Substitutions in a minibinder against an HTH arsR-type protein

The target is an HTH arsR-type domain-containing protein from the Parcubacteria group.

Target sequence: MNKFGRGIGSAPRYRIVEALFSGPKTVGELAEKTKQSQPLVSQHLRVLKETGLAQDERRGQEVLYTLNTEHTIRLLKRLSEELRQKKKRKA

Starting binder: SAEKKKMRAILKELRKIRKELKKGKKVKSEEVIRALYAAALALIGGDFSDDDVEKVLDAALEVIDLFMEQESSSSQ

Backbone model:
């Protein structure tokens, strides 16, 4: 059993990210726009938040999700540095 | 496989953006950010060889650097 989410698939999460390019959205708005159930969207948003690719903001009684582009760029740089260090240890 | 095809498509898009930026073409920030997110999501969710990962990361970082140069020049 693979723990790294091959059964989850990246396409449903990418559709959520794509919907967020047009601005902040609630779980309900994302579910409607991506044609996914609210529980499934919530699960993907949790992963996006945990990885730092998205963030949430409470406005009144609603939670709005947005993309975190600066953190995503930092993540890509960190992954590159980790790969470089991995190659050095092997050498 | 479908995952390898997606990774190759992501790499191709990043290389296209890189080429446009090197030519001095104005590339929209949305286009760059979409490609970077596609790369980030694939790398986090996938199980790819270190070589494939390195190619995508190298292209992504170069796009970031070139795009930042574009933005800096535009704000003068």
């Amino acid at each position: 059993m693979n723990k790294f989410g091959r059964g989850i698939g990246s396409a449903p999460r990418y559709r959520i990210v794509e919907a967020l390019f047009s601005g902040p959205k609630t779980v309900g708005e994302l579910a409607e726009k991506t044609k996914q159930s609210q529980p499934l969207v919530s699960q993907h948003l949790r992963v996006l938040k945990e990885t730092g690719l998205a963030q949430d903001e409470r406005r009144g009684q609603e939670v709005l999700y947005t993309l975190n582009t600066e953190h995503t760029i930092r993540l890509l740089k960190r992954l590159s540095e980790e790969l470089r260090q991995k190659k050095k240890r092997k050498a | 496989s479908a995952e390898k095809k997606k990774m190759r498509a992501i790499l191709k898009e990043l290389r296209k953006i890189r080429k446009e930026l090197k030519k001095g073409k104005k590339v929209k920030s949305e286009e760059v950010i979409r490609a970077l997110y596609a790369a980030a999501l694939a790398l986090i969710g996938g199980d790819f060889s270190d070589d494939d990962v390195e190619k995508v990361l190298d292209a992504a970082l170069e796009v970031i650097d070139l795009f930042m140069e574009q933005e800096s020049s535009s704000s003068q």

Every structure and outcome here is computational: a prediction, not an assay, decides how each variant is judged.

What does K6V do in the binder's first helix? Predicted binding is improved, and this variant becomes the current lead. Lys6 has no steady contact with the target, whereas valine rests against the target's Gly7 and Ile8. The binder's Glu13 also gains contact with the target's Phe4, so the benefit may come from engaging this N-terminal stretch.

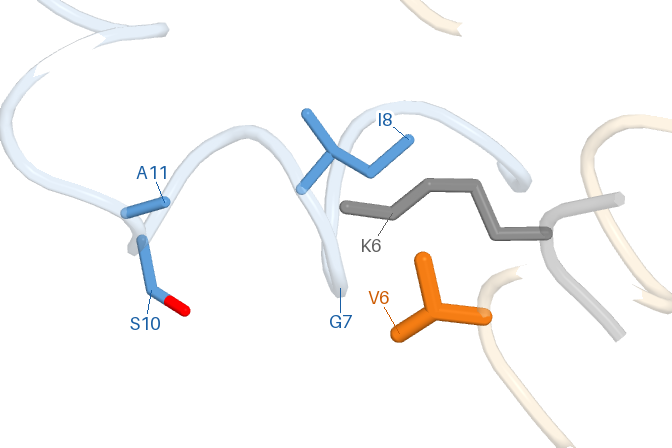
K6V beside the target's Gly7 and Ile8, with the old side chain gray, the new one orange and target residues blue. The close-ups each come from a single predicted structure, whose polar contacts are dashed; only those that persist from model to model count as bonds in the text.

How do Y37H and L41I fare together in the second helix? Predicted binding is greatly reduced. Tyr37 lies against the target's Val17, Leu53, Leu67 and Thr72, and hydrogen bonds to Thr72 and the backbone of Leu53 and Asn68. Histidine keeps the Thr72 bond and meets Phe21, but loses Val17, Leu53 and the backbone bonds. Ile41 gives up the target's Arg13 and Leu53, which Leu41 touches. Either substitution could be responsible.

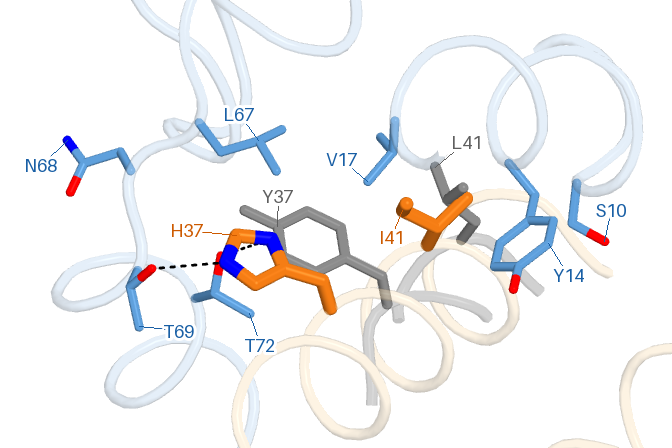
Y37H and L41I with the target's Tyr14, Val17, Leu67 and Thr72.

What about Y37N alone? It is expected to reduce affinity sharply. Asparagine still hydrogen bonds to the target's Thr72 and touches Phe21, but leaves Val17, Leu53 and Leu67 and makes neither backbone bond. A small polar side chain apparently cannot stand in for a ring on this hydrophobic patch.

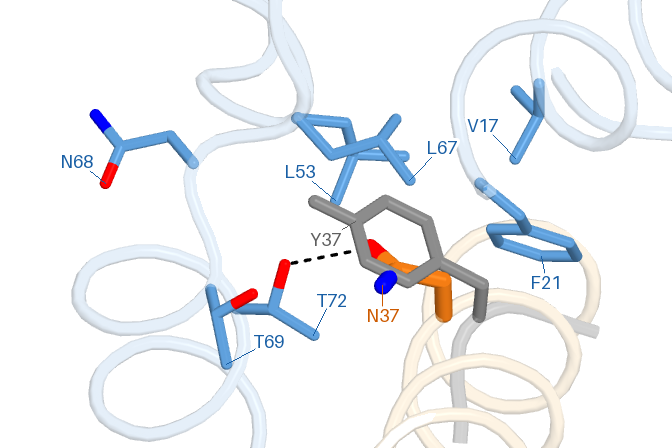
Y37N among the target's Val17, Phe21, Leu53, Leu67 and Thr72.

What follows from pairing E13N with L57F? Predicted binding falls steeply. Asn13 loses the target's Phe4. In the binder's third helix, Leu57 sits against the target's Leu76, Leu79 and Ser80, and phenylalanine trades Leu76 for Leu83. The pose shifts, and the binder's Val6 loses its contacts. The ring may be too bulky here, though its effect cannot be separated from that of E13N.

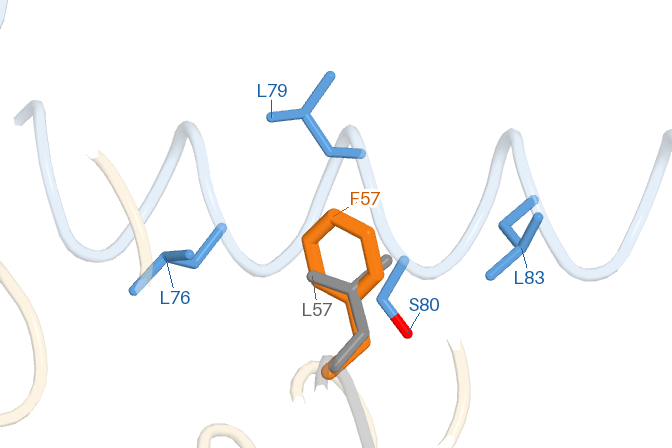
L57F beside the target's Leu76, Leu79, Ser80 and Leu83.

How does the second helix respond to A38F? Predicted binding is reduced. Ala38 touches the target's Phe4, and phenylalanine keeps that contact while adding Ile8 and Tyr14. The contacts do not explain the decline, but they show that touching more of the target need not make a better design.

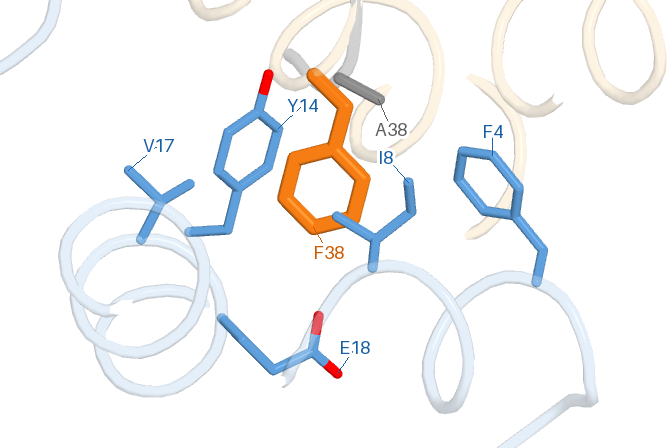
A38F with the target's Phe4, Ile8 and Tyr14.

What happens when I33W accompanies Y37N? Expected affinity drops far below that of the current lead. Ile33 contacts the target's Phe21 and Thr69, and tryptophan exchanges Phe21 for Ile73. Asn37 retains only the target's Val17 and the hydrogen bond to Thr72. Since Y37N is very costly alone, this shows only that tryptophan does not rescue it.

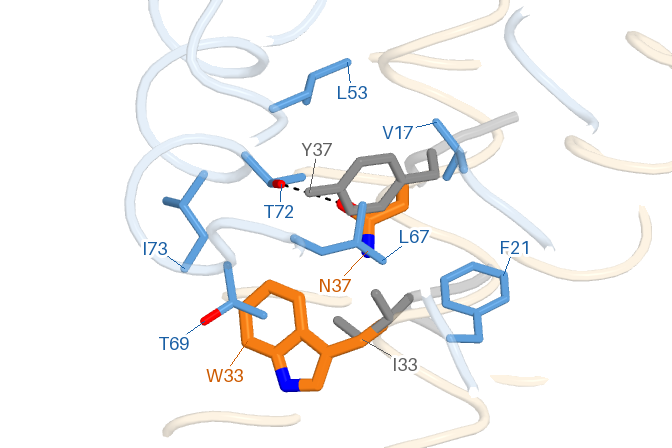
Y37N and I33W near the target's Val17, Phe21, Thr69, Thr72 and Ile73.

What is the effect of L57Q, A60L and L61A in the third helix? Predicted binding is much reduced. Gln57 leaves the target's Leu76, Leu79 and Ser80 for Leu83. Ala61 only grazes Ser80 and Arg84, where leucine lies against Leu76, Lys77 and Ser80. Leu60 meets the target's Leu76 more fully than alanine does, but the binder's Asp50 loses its salt bridge to the target's Lys86. The new leucine probably cannot make up for those removed.

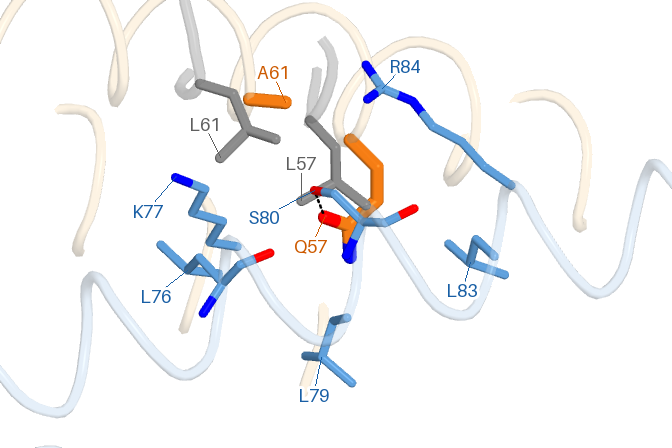
L57Q and L61A facing the target's Leu76, Lys77, Leu79, Ser80 and Leu83.

Where do L41P and A60S lead? Predicted binding is severely reduced, and the binder can no longer be placed with confidence. In the current lead, Leu41 contacts the target's Arg13, Tyr14, Val17 and Leu53, while Ala60 only brushes Leu76. Proline lacks the backbone NH that a helix needs, making it the likelier cause, although neither substitution is tried alone.

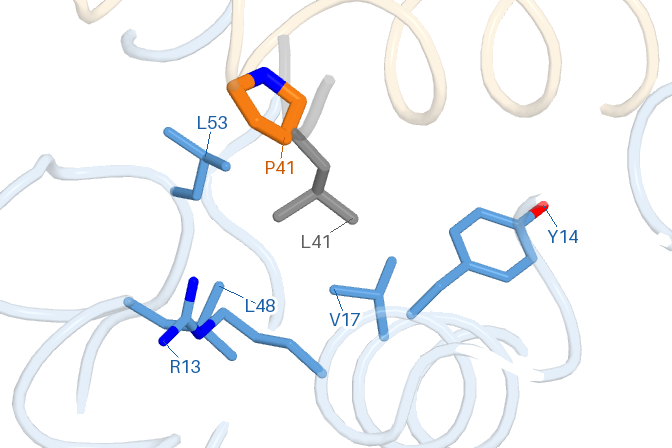
L41P laid onto the earlier design's pose, near the target's Arg13, Tyr14, Val17 and Leu53.

What comes of A38Q with A40I? The pair is expected to reduce affinity greatly. Gln38 loses alanine's contact with the target's Phe4, while Ile40 keeps Leu76 and adds Leu79. The pose shifts, and the binder's Val6 and Glu13 part from the target's N-terminal stretch. Larger side chains at these positions may keep the helix from settling as before.

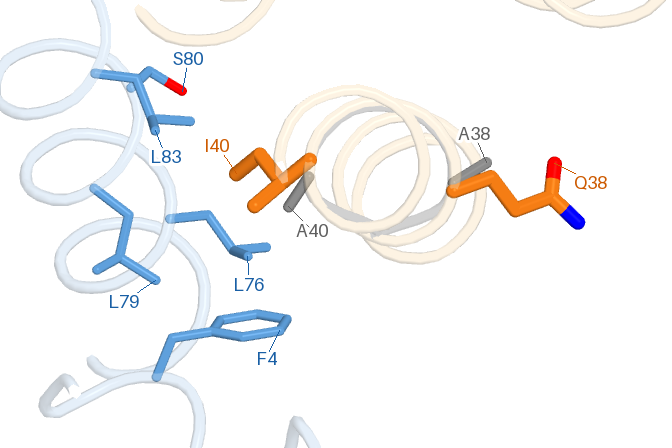
A40I and A38Q, with the old binder laid onto the new pose, near the target's Phe4, Leu76 and Leu79.

How does Y37F fare alongside A42D? Predicted binding is essentially unchanged, so the current lead stays. Phenylalanine makes none of tyrosine's hydrogen bonds, yet keeps the target's Val17, Leu53, Leu67 and Thr72 and adds Thr69. Neither alanine nor aspartate at binder position 42 has a steady target contact. This suggests that the ring at 37 matters more than its hydroxyl.

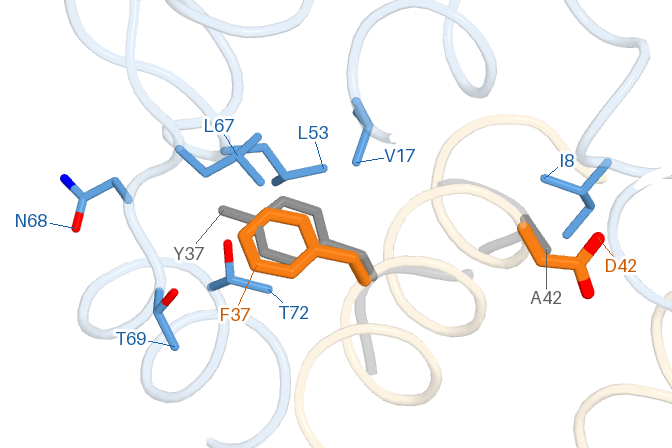
Y37F and A42D with the target's Val17, Leu53, Leu67, Thr69 and Thr72.

And if Y37F is combined with I33E? This is expected to enhance affinity, and both substitutions pass into the current lead. Phe37 again gives up the hydrogen bonds and covers the hydrophobic patch, now including the target's Phe21. Glu33 touches the target's Phe21 and Thr69 just as isoleucine does, presumably through the carbon portion of its side chain. The contacts do not settle which substitution brings the gain.

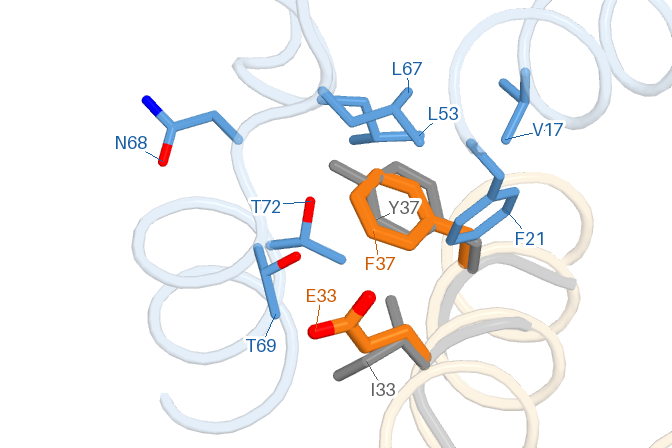
Y37F and I33E beside the target's Val17, Phe21, Leu53, Leu67 and Thr69.

What do A2L and E33K change? Predicted binding stays about level, and neither is carried forward. Leu2 just skims the target's Arg6 and Gly7, where alanine has no steady contact. Lys33 keeps glutamate's contacts with the target's Phe21 and Thr69, so the sign of the charge there seems to matter little.

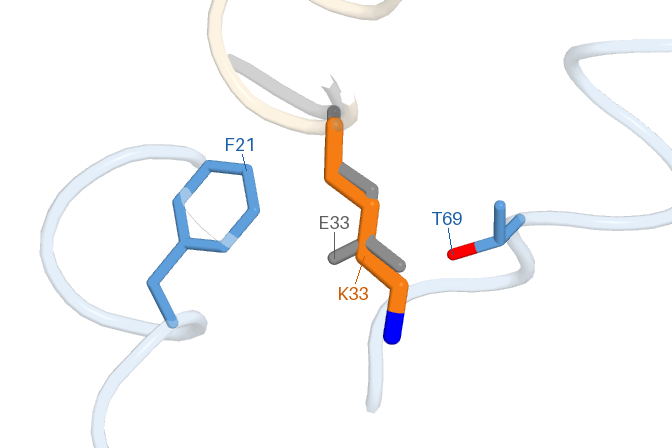
E33K next to the target's Phe21 and Thr69.

What results from V6R, G45Q and S73A together? Predicted binding is improved, and the current lead takes on all three. The binder's Arg6 leaves the target's Gly7 and Ile8 to lie against Tyr14. Gln45 hydrogen bonds to the target's Arg13, which glycine does not engage, and the backbone of the binder's Ala42 gains a hydrogen bond to Tyr14. Binder position 73 has no steady contact before or after. The new interactions around Arg13 and Tyr14 plausibly help, but no single substitution can be credited.

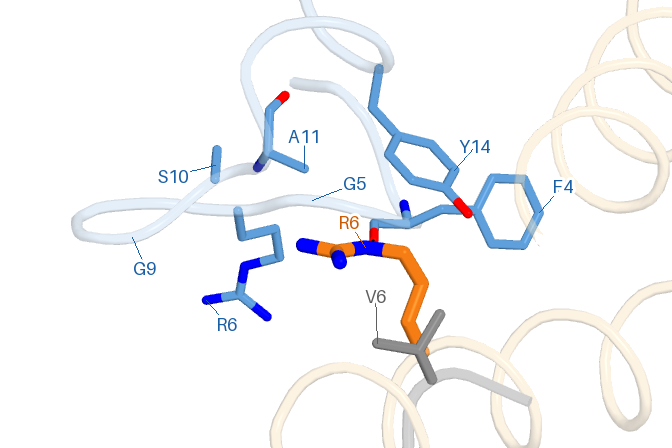
V6R with the target's Phe4, Ser10 and Tyr14.

What does F37Q do to this design? Predicted binding is greatly reduced. Glutamine hydrogen bonds to the target's Thr69 and Thr72 and still touches Phe21 and Leu67, but loses Val17, Leu53 and Asn68. The binder's Glu33 also loses the target's Phe21. New hydrogen bonds seem a poor exchange for the ring's hydrophobic coverage.

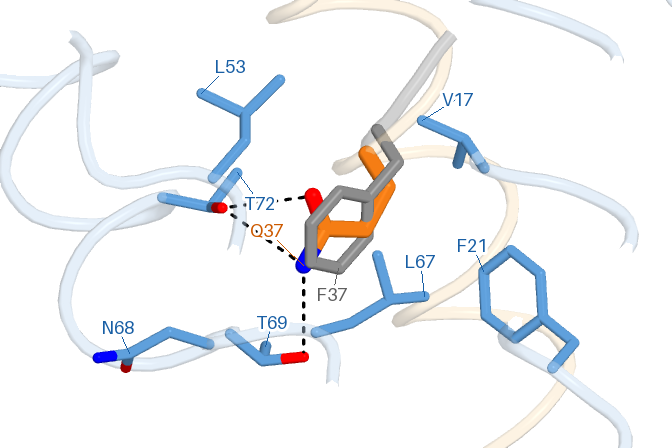
F37Q among the target's Val17, Phe21, Leu53, Thr69 and Thr72.

How do E33Q, L41Y and E54L perform as a set? They are expected to reduce affinity substantially. Gln33 keeps the target's Phe21 and hydrogen bonds to Thr69, and Tyr41 meets the same target residues as leucine. Leu54 touches the target's Leu83, Arg84 and Lys87 but forfeits glutamate's salt bridge to Lys87, which the binder's Asp51 picks up. The binder's Arg6 loses the target's Tyr14, and its Arg34 loses a salt bridge to the target's Glu18. Crowding by tyrosine is one possible cause.

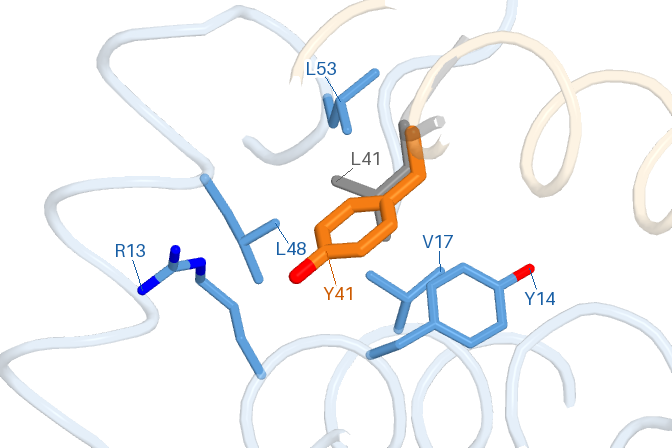
L41Y beside the target's Arg13, Tyr14 and Leu53.

What is the outcome of K23S, F37I and Q45G? Predicted binding drops sharply. Isoleucine keeps the target's Phe21, Leu67 and Thr72 but misses Val17, Leu53, Asn68 and Thr69. Gly45 loses the hydrogen bond to the target's Arg13, while binder position 23 has no steady contact either way. Hydrophobicity without a ring's reach may be insufficient at 37, though Q45G could share the blame.

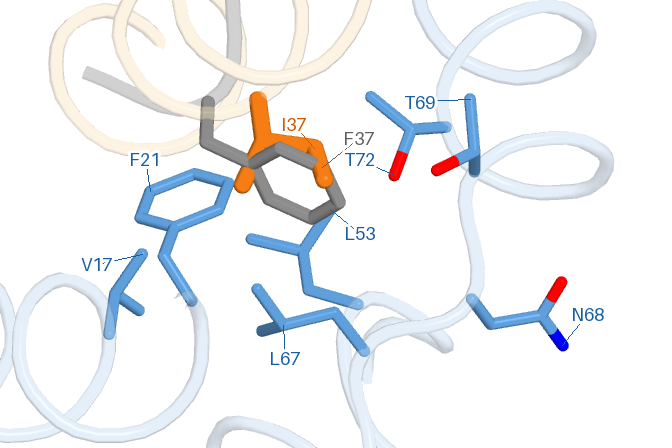
F37I with the target's Val17, Phe21, Leu53, Leu67 and Thr72.

The best design overall carries K6R, I33E, Y37F, G45Q and S73A. Its predicted binding is far better than that of the starting binder, and its interface is modelled with confidence.

Final binder: SAEKKRMRAILKELRKIRKELKKGKKVKSEEVERALFAAALALIQGDFSDDDVEKVLDAALEVIDLFMEQESASSQ

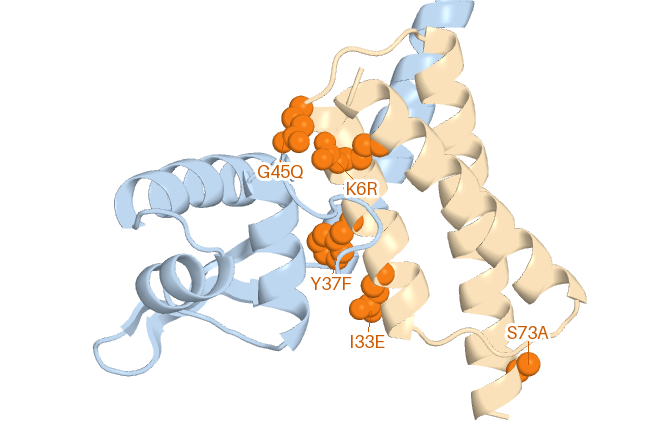
The final complex, with the target pale blue, the binder pale orange and side chains that differ from the start as orange spheres.

Above all, the predictions favor phenylalanine or tyrosine at binder position 37, covering the target's Val17, Leu53 and Leu67. Every variant with histidine, asparagine, glutamine or isoleucine there fares much worse. They also favor leucine at 41, by the target's Arg13, Tyr14 and Leu53, and leucines at 57 and 61 along the target helix bearing Leu76, although these are only changed in combination.

At the edges, the favored design places Arg6 against the target's Tyr14 and Gln45 by its Arg13, and retains salt bridges from binder Arg34, Asp50 and Glu54 to target Glu18, Lys86 and Lys87, respectively. Position 33 appears to accept either charge. The predictions argue for keeping alanine at 38 and probably at 40, and against putting proline in the second helix or trading hydrophobic coverage at 37 for hydrogen bonds.